# Editing a minibinder against a flavin reductase like domain

The target was a flavin reductase like domain-containing protein from a Chloroflexota bacterium.

Target sequence: MVLIIFQMIMNDQNLKDAWAAFPTGVSIITSKDFHGECHGMTANSIMSFSIDPPLVLISVAKSRESNILIKKHRKFGLNILNSDQNEIANFYSAPSEKKIINKINWDLVKYNEVYLISNSLVKMACNVVKQYDHADHTLFIGSVFKLEVEKRKPLIWYDRKYAELV

Starting minibinder sequence: GADEEIERLKAEFFSGGLSYKEKVKLGAKTYLKRYKEEKGYDTDNDDEDDFEDEESALSLVLDMALYQPSPRLRALAAALAAELAAQ

Predicted complex (target, then binder):
Amino acid sequence: MVLIIFQMIMNDQNLKDAWAAFPTGVSIITSKDFHGECHGMTANSIMSFSIDPPLVLISVAKSRESNILIKKHRKFGLNILNSDQNEIANFYSAPSEKKIINKINWDLVKYNEVYLISNSLVKMACNVVKQYDHADHTLFIGSVFKLEVEKRKPLIWYDRKYAELV
Amino acid sequence: GADEEIERLKAEFFSGGLSYKEKVKLGAKTYLKRYKEEKGYDTDNDDEDDFEDEESALSLVLDMALYQPSPRLRALAAALAAELAAQ
């Protein structure tokens, strides 16, 4: 049998499959919208950047409304979800036009124009201190000015589905 | 229309004696107002559309010219980007 060695060709699906193999937490990036209400985007493209000063990094696609809102307001919330909050993750992963008009059934808190999701595993309110545009994404570096952490099990995303820590 | 908004912007660029930074912020504000109209936001508070940061304002216009899903808003952003490049 002749073994045909296929060189892996970079394409969108191969890259998506590679990232599906990487388990992550689940977060909501929150912003004030132009009604003054909370806009949210489900994301896992977040990174701890520095402890002192307290900095986080997020990656936001330029096609998302959150990209416009964060550029305009220079603020965002970072809300790491717990294992009971998959409904929140599902809601904020839908396109803005398809989100249910009915009001949300979870509570928000507000700090200096930043909305945060109550009872999240981690809540961080951030001011943008730097941004870098490249290709179809913007990297935002946020300085954390409000931080709350709760003792709960994290919501996990792995292999395109929610999972739990054992 | 995008054509009418660009013509108003051009008139403001010539009549106001604006610096490049001021032109960038005005272009971003023009885009934002039309974005808010298309999305059904209230556009009555002009001051809320002002940008404090030129880098963020320019970033918005250039990025939306390529990546805005709405063809109408993308065309407006592209026309604004072209006009700013001519300054």

All structures and binding outcomes described here were computer predictions, not measurements.

## Design 1: Asp50Glu

With Asp50Glu in the sequence, predicted affinity was about the same as for the starting design, which remained the baseline. In a binder loop, Asp50 made a backbone hydrogen bond to target Lys72, and Glu50 kept it. The extra methylene was probably tolerated because it left both the backbone and the negative charge intact.

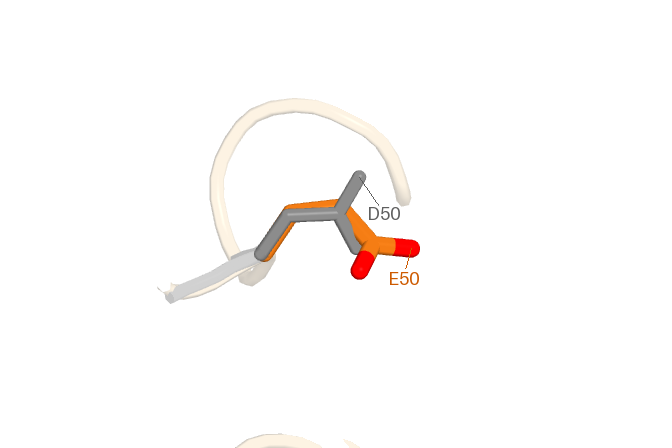
Asp50Glu, with no target residue near enough to draw; close-ups show the old side chain in gray, the new one in orange and target residues in blue. The close-ups each come from a single predicted structure, whose polar contacts are dashed; the text goes by what most predictions agree on, which may be fewer bonds.

## Design 2: Glu48Asp and Ala65Arg

Predicted affinity following Glu48Asp and Ala65Arg turned out far lower, and the pair was discarded. Binder loop residue Glu48 had made a backbone hydrogen bond to target Lys72, whereas Ala65, in the binder's third helix, had no consistent contact with the target. The variant could not be placed reliably on the target, and this design alone could not show which edit was responsible.

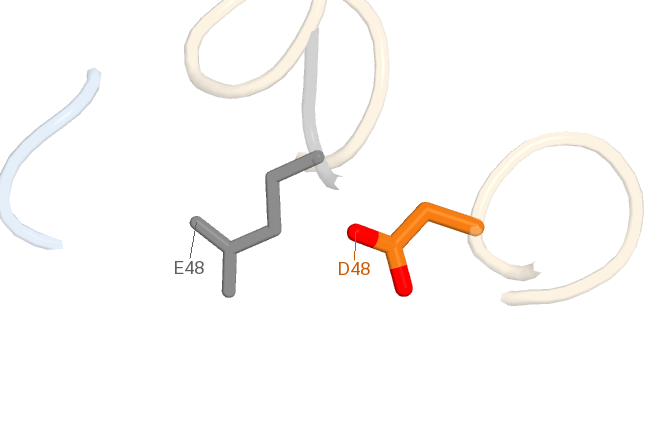
Glu48Asp, with the variant superimposed on the baseline pose and no target residue near enough to draw.

## Design 3: Lys36Arg

The computed change in binding for Lys36Arg was a large decrease, so lysine stayed. In the binder's second helix, both side chains rested against target Phe34. Elsewhere, however, binder Ser59 and Leu60 lost their packing against target Lys71, and binder Met64 lost its packing against target Ile68. Arginine preserved the charge, but its broader guanidinium group may have shifted how the binder sat.

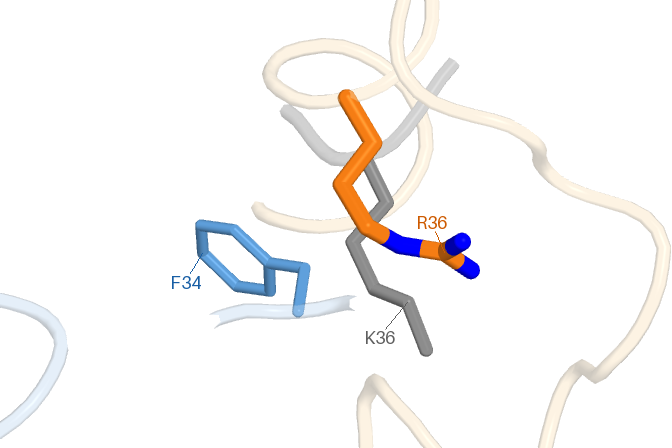
Lys36Arg beside target Phe34.

## Design 4: Ser56Gln

The Ser56Gln variant was predicted to bind far less tightly than the baseline and was dropped. Ser56, in the binder's third helix, had formed hydrogen bonds with target Arg74 and Gln131. Glutamine lost these and only grazed target Lys71 and Arg74. Binder Ser59 and Leu60 also stopped packing against target Lys71, as did binder Met64 against target Lys62. The longer side chain probably overshot the partners that serine's short hydroxyl could reach.

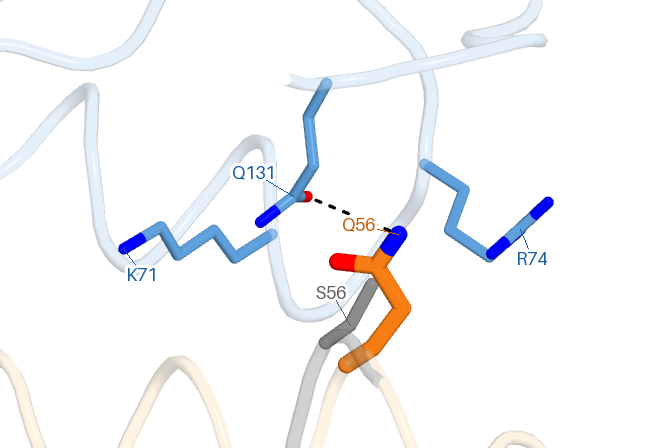
Ser56Gln with target Lys71, Arg74 and Gln131.

## Design 5: Asp50Asn

Once Asp50Asn was introduced, predicted affinity was lower, and the edit was not kept. The binder loop's backbone hydrogen bond to target Lys72 gave way to a marginal contact, and binder Leu60 lost its packing against target Lys71. Asparagine is close to aspartate in size but neutral. Since glutamate had been tolerated, negative charge probably helped to hold this loop near the lysine.

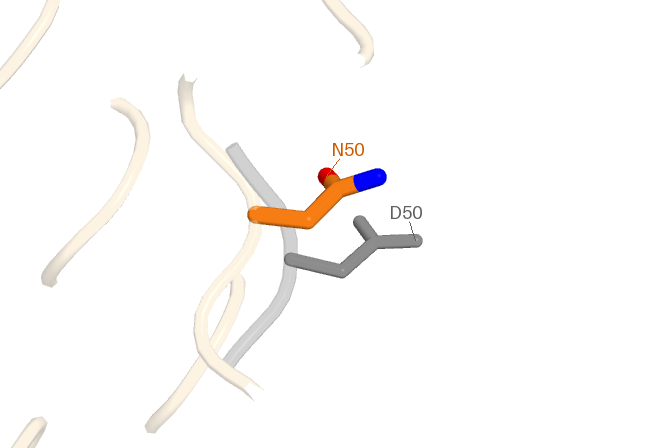
Asp50Asn, with no target residue close enough to appear.

## Design 6: Gly40His

Modelled affinity following Gly40His came out lower, so glycine was retained. This binder loop position only brushed target His35, both before and after the edit, while binder Leu60 lost its packing against target Lys71. The local contacts did not explain the result. One possibility was that the loop needed a backbone conformation that glycine adopts more easily.

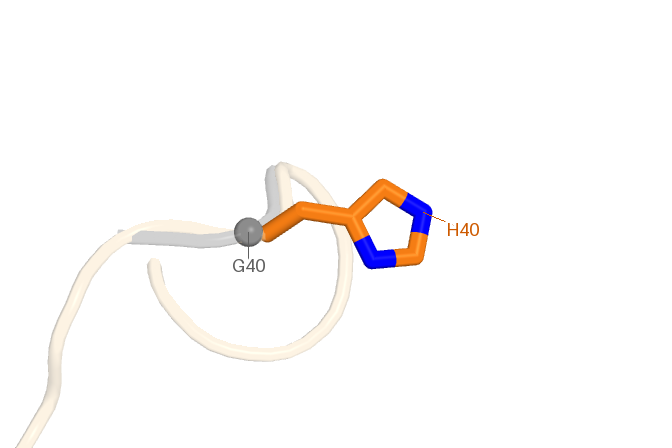
Gly40His, with no target residue within drawing range.

## Design 7: Leu32Tyr and Gly40Arg

For Leu32Tyr with Gly40Arg, the predicted change in binding was a steep decrease, and neither edit was kept. Leu32, in the binder's second helix, had packed against target Phe34 and Lys72, while loop residue Gly40 lay at the fringe of target His35. No dependable binding arrangement emerged for the variant. Tyrosine may have crowded the leucine site, or replacing glycine may have strained the loop, but the effects could not be separated.

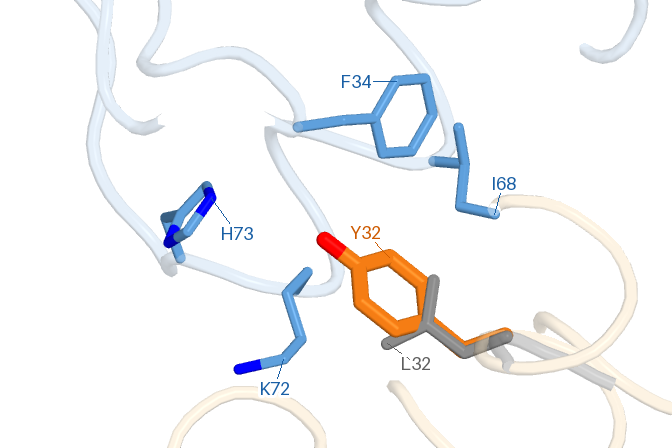
Leu32Tyr among target Phe34, Ile68, Lys72 and His73.

## Design 8: Leu32Glu and Asp53Tyr

The variant carrying Leu32Glu and Asp53Tyr was expected to bind much less tightly than the baseline and was set aside. Its position on the target was uncertain. Glutamate put a charge where binder Leu32 had offered a nonpolar surface to target Phe34 and Lys72. Tyrosine removed a negative charge from binder loop position 53, which had lightly touched target Arg74. Either change could have been costly.

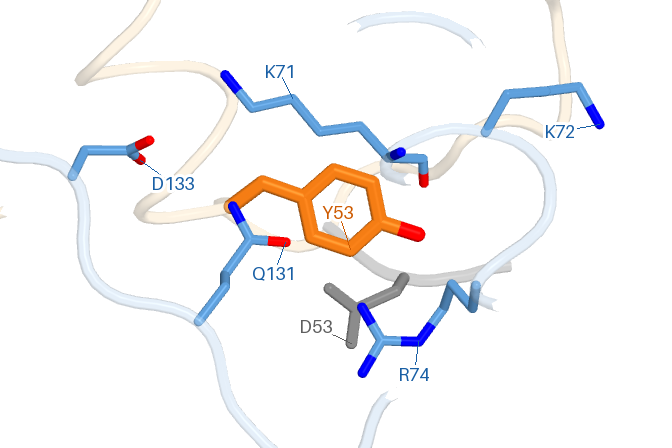
Asp53Tyr superimposed on the baseline pose, with target Lys71, Lys72, Arg74, Gln131 and Asp133.

## Design 9: Glu55Ile and Tyr67Trp

With Glu55Ile and Tyr67Trp in place, predicted affinity was lower, and the baseline stood. Both edits lay in the binder's third helix. Glu55 had grazed target Gln131, whereas isoleucine made no lasting contact. Trp67 reproduced the tyrosine's packing against target Lys62, Ala135 and Asp136 and its hydrogen bond to the Ala135 backbone. Binder Tyr41 even gained packing against target Glu65, as did binder Asp63 against target Asp133. That last contact involved like charges and may have been unfavorable, but the contacts did not clearly explain the decline or assign it to either edit.

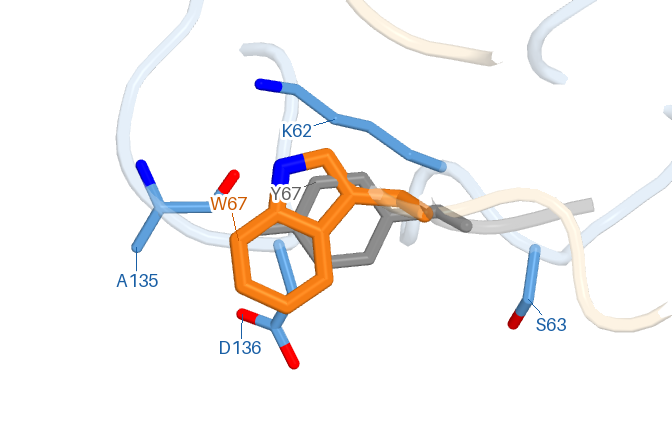
Tyr67Trp with target Lys62, Ser63, Ala135 and Asp136.

## Design 10: Asp50Glu and Asp63Ala

Predicted affinity following Asp50Glu and Asp63Ala turned out higher, and this design became the baseline. Binder Glu50 kept the loop's backbone hydrogen bond to target Lys72. Because that edit had been neutral alone, the gain probably came from Asp63Ala, in the binder's third helix.

Asp63 had formed salt bridges with target Lys62 and Lys71, but it also sat close to the negatively charged target Asp133. Alanine gave up the salt bridges and still packed against Lys62, although binder Met64 lost its own packing against that lysine. Relief from repulsion, and from the cost of stripping water off a carboxylate, plausibly outweighed these losses.

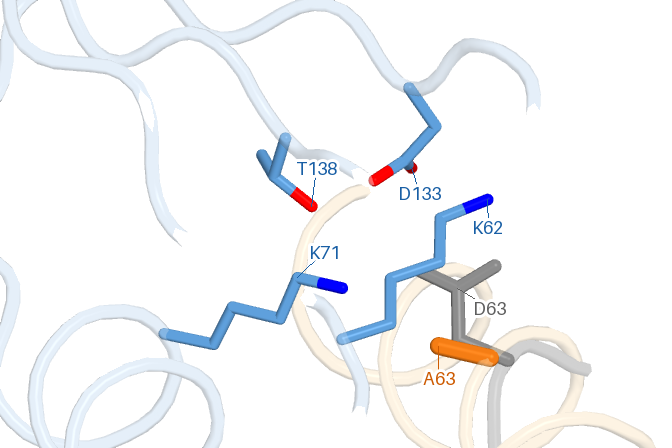
Asp63Ala with target Lys62, Lys71, Asp133 and Thr138.

## Design 11: Asp49Asn

The modelled change in binding for Asp49Asn was a large decrease, so aspartate stayed. Binder loop residue Asp49 had made only slight contact with target Lys72, yet the variant had no reliable placement on the target. So light a contact did not explain the loss. As at position 50, the charge may have mattered, either by attracting the lysine or by shaping the loop.

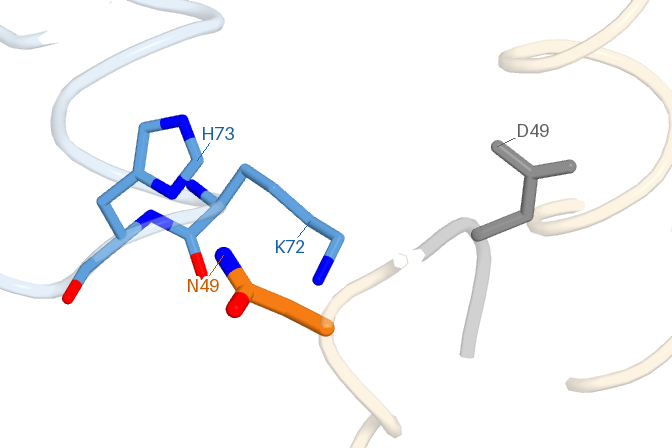
Asp49Asn superimposed on the baseline pose, near target Lys72 and His73.

## Design 12: Met64Gln

The Met64Gln variant was predicted to bind more tightly than the baseline and replaced it. In the binder's third helix, Met64 had packed against target Ile68. Glutamine preserved that contact and added a hydrogen bond to the backbone of target Lys62. The gain probably arose because glutamine has a similar reach to methionine but ends in an amide, which can pair with an exposed peptide group.

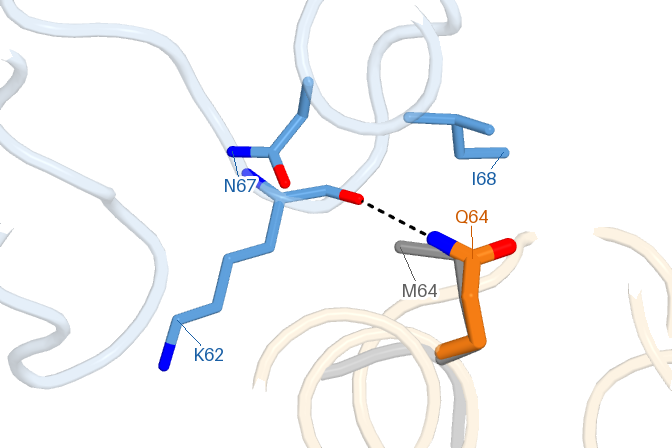
Met64Gln with target Lys62, Asn67 and Ile68.

## Design 13: Glu48Asp and Asp49Leu

Once Glu48Asp and Asp49Leu were in the sequence, predicted affinity was far lower, and both were left out. In the binder loop, Glu48 had made a backbone hydrogen bond to target Lys72, which Asp49 had only skimmed. The variant's binding arrangement could not be established. Leucine removed the same charge as asparagine had, making position 49 the likelier cause, although this pair did not isolate it.

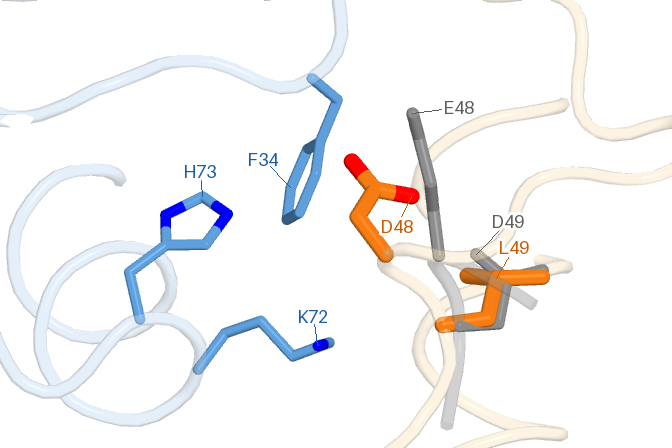
Asp49Leu and Glu48Asp superimposed on the baseline pose, with target Phe34, Lys72 and His73.

## Design 14: Glu48Asp

Computed affinity following Glu48Asp alone was essentially unchanged, and the baseline kept glutamate. Binder Asp48 retained the negative charge and the backbone hydrogen bond to target Lys72, so side-chain length seemed to matter little. This pointed to Asp49Leu as the damaging edit in design 13. It also cast suspicion on Ala65Arg in design 2, though that design had a different baseline.

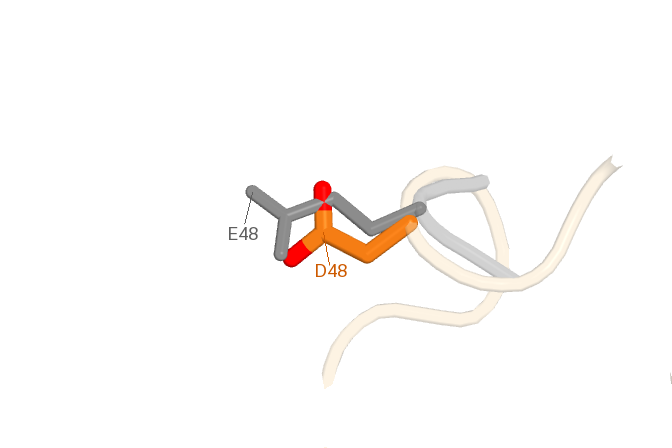
Glu48Asp, with no target residue near enough to draw.

## Design 15: Phe51Tyr

The predicted change in binding for Phe51Tyr was a sharp decrease, and phenylalanine was retained. Binder loop residue Phe51 had lain against target Lys72, whose hydrocarbon stem suits a nonpolar ring. The tyrosine variant had no well-defined position on the target. The added hydroxyl may have lacked room or a hydrogen-bonding partner.

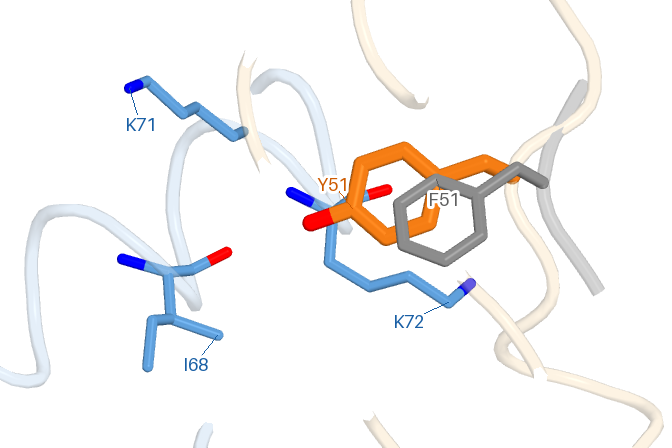
Phe51Tyr superimposed on the baseline pose, with target Ile68, Lys71 and Lys72.

## Design 16: Tyr35Lys

The Tyr35Lys variant was expected to bind far more weakly than the baseline and was not carried forward. Tyr35, in the binder's second helix, had packed against target Phe34, Glu65 and Ile68 and formed a hydrogen bond with Glu65. With lysine, the complex could not be modelled with confidence. Lysine could in principle pair with the glutamate, but it probably could not replace the ring's broad contact with the nonpolar residues.

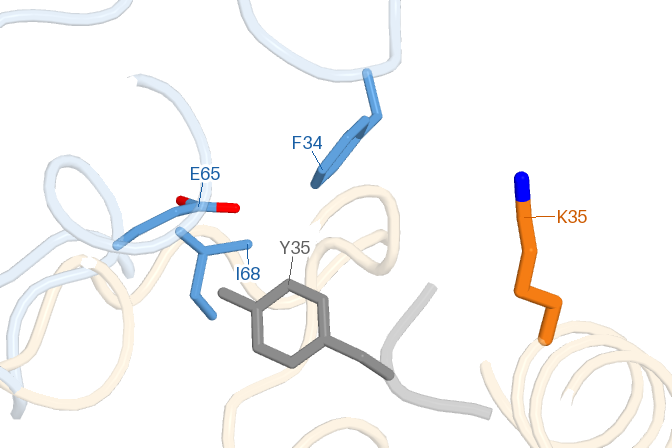
Tyr35Lys superimposed on the baseline pose, with target Phe34, Glu65 and Ile68.

## Design 17: Ala63Trp

With Ala63Trp in the sequence, predicted affinity was lower, so alanine stayed. In the binder's third helix, tryptophan kept the packing against target Lys62 and added both packing and a hydrogen bond with target Asp133. Binder Asp53 also came to rest against target Arg74, but binder Tyr35 lost its hydrogen bond to target Glu65. The bulky indole may have displaced the binder, gaining local contacts at the expense of a more valuable one.

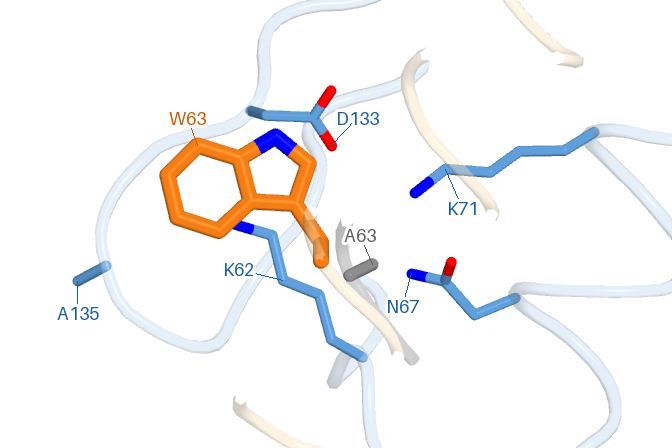
Ala63Trp with target Lys62, Asn67, Lys71, Asp133 and Ala135.

## Design 18: Phe51Trp

Predicted affinity following Phe51Trp turned out much lower, and the edit was discarded. Binder Phe51 had packed against target Lys72, but the tryptophan variant, like the tyrosine one, could not be positioned reliably. Both replacements were larger than phenylalanine and carried a polar group, which suggested a snug, nonpolar site for this loop residue.

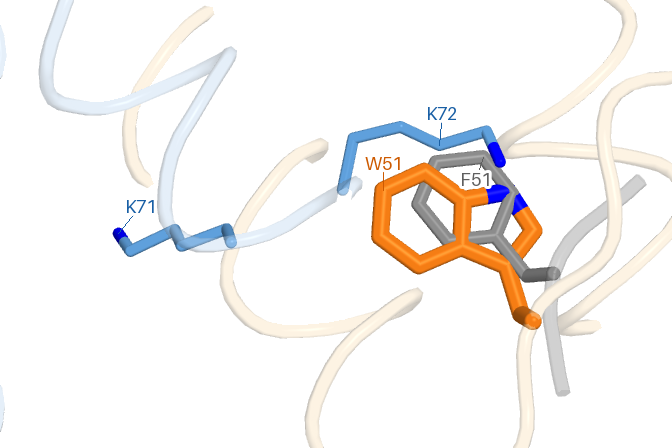
Phe51Trp superimposed on the baseline pose, with target Lys71 and Lys72.

## The final design

Design 12 was the best overall, carrying Asp50Glu, Asp63Ala and Met64Gln. It was predicted to bind more tightly than the starting design, and its interface was modelled with confidence.

Final minibinder sequence: GADEEIERLKAEFFSGGLSYKEKVKLGAKTYLKRYKEEKGYDTDNDDEDEFEDEESALSLVLAQALYQPSPRLRALAAALAAELAAQ

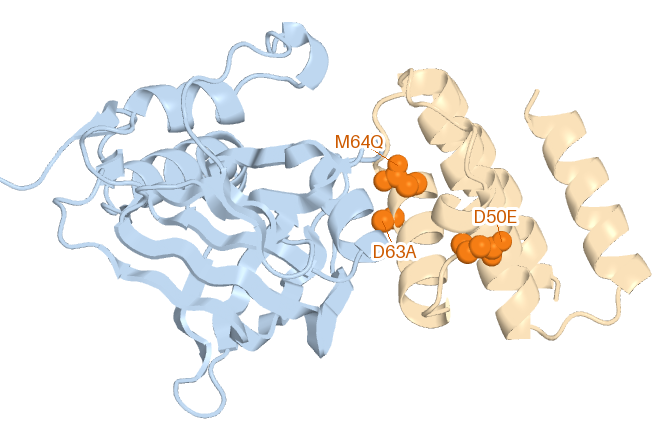
The final complex, with the target in pale blue, the binder in pale orange and side chains that differ from the start as orange spheres.

## What this target wanted from a binder

Around target Phe34, Glu65 and Ile68, the predictions favored ring and hydrocarbon packing supported by hydrogen bonds. Binder Tyr35 supplied both, and lysine was a poor substitute. Binder Leu32, Lys36 and Tyr41 also contacted Phe34, and even arginine at position 36 was costly. Leu32 was changed only alongside other edits, so its requirements remained less certain.

Beside target Lys72, the predictions favored an acidic binder loop. Positions 48 and 50 made backbone hydrogen bonds and accepted either aspartate or glutamate, while neutral replacements at 49 or 50 lowered predicted affinity. Position 51 preferred phenylalanine to larger aromatics, and glycine was best left at position 40 in the binder.

Along the binder's third helix, the predictions favored a short serine at 56, which in the final model bonded to the backbone of target Lys71 and rested against target Arg74. They favored a small, uncharged residue at 63, where target Asp133 lay close to the lysines, and glutamine at 64 to meet both target Ile68 and the Lys62 backbone. Binder Ser59, Leu60, Tyr67 and Pro69 completed the interface, though none was tested alone. The main things to avoid were extra bulk at closely fitted positions, loss of the loop's negative charge, and new contacts made at the expense of established ones.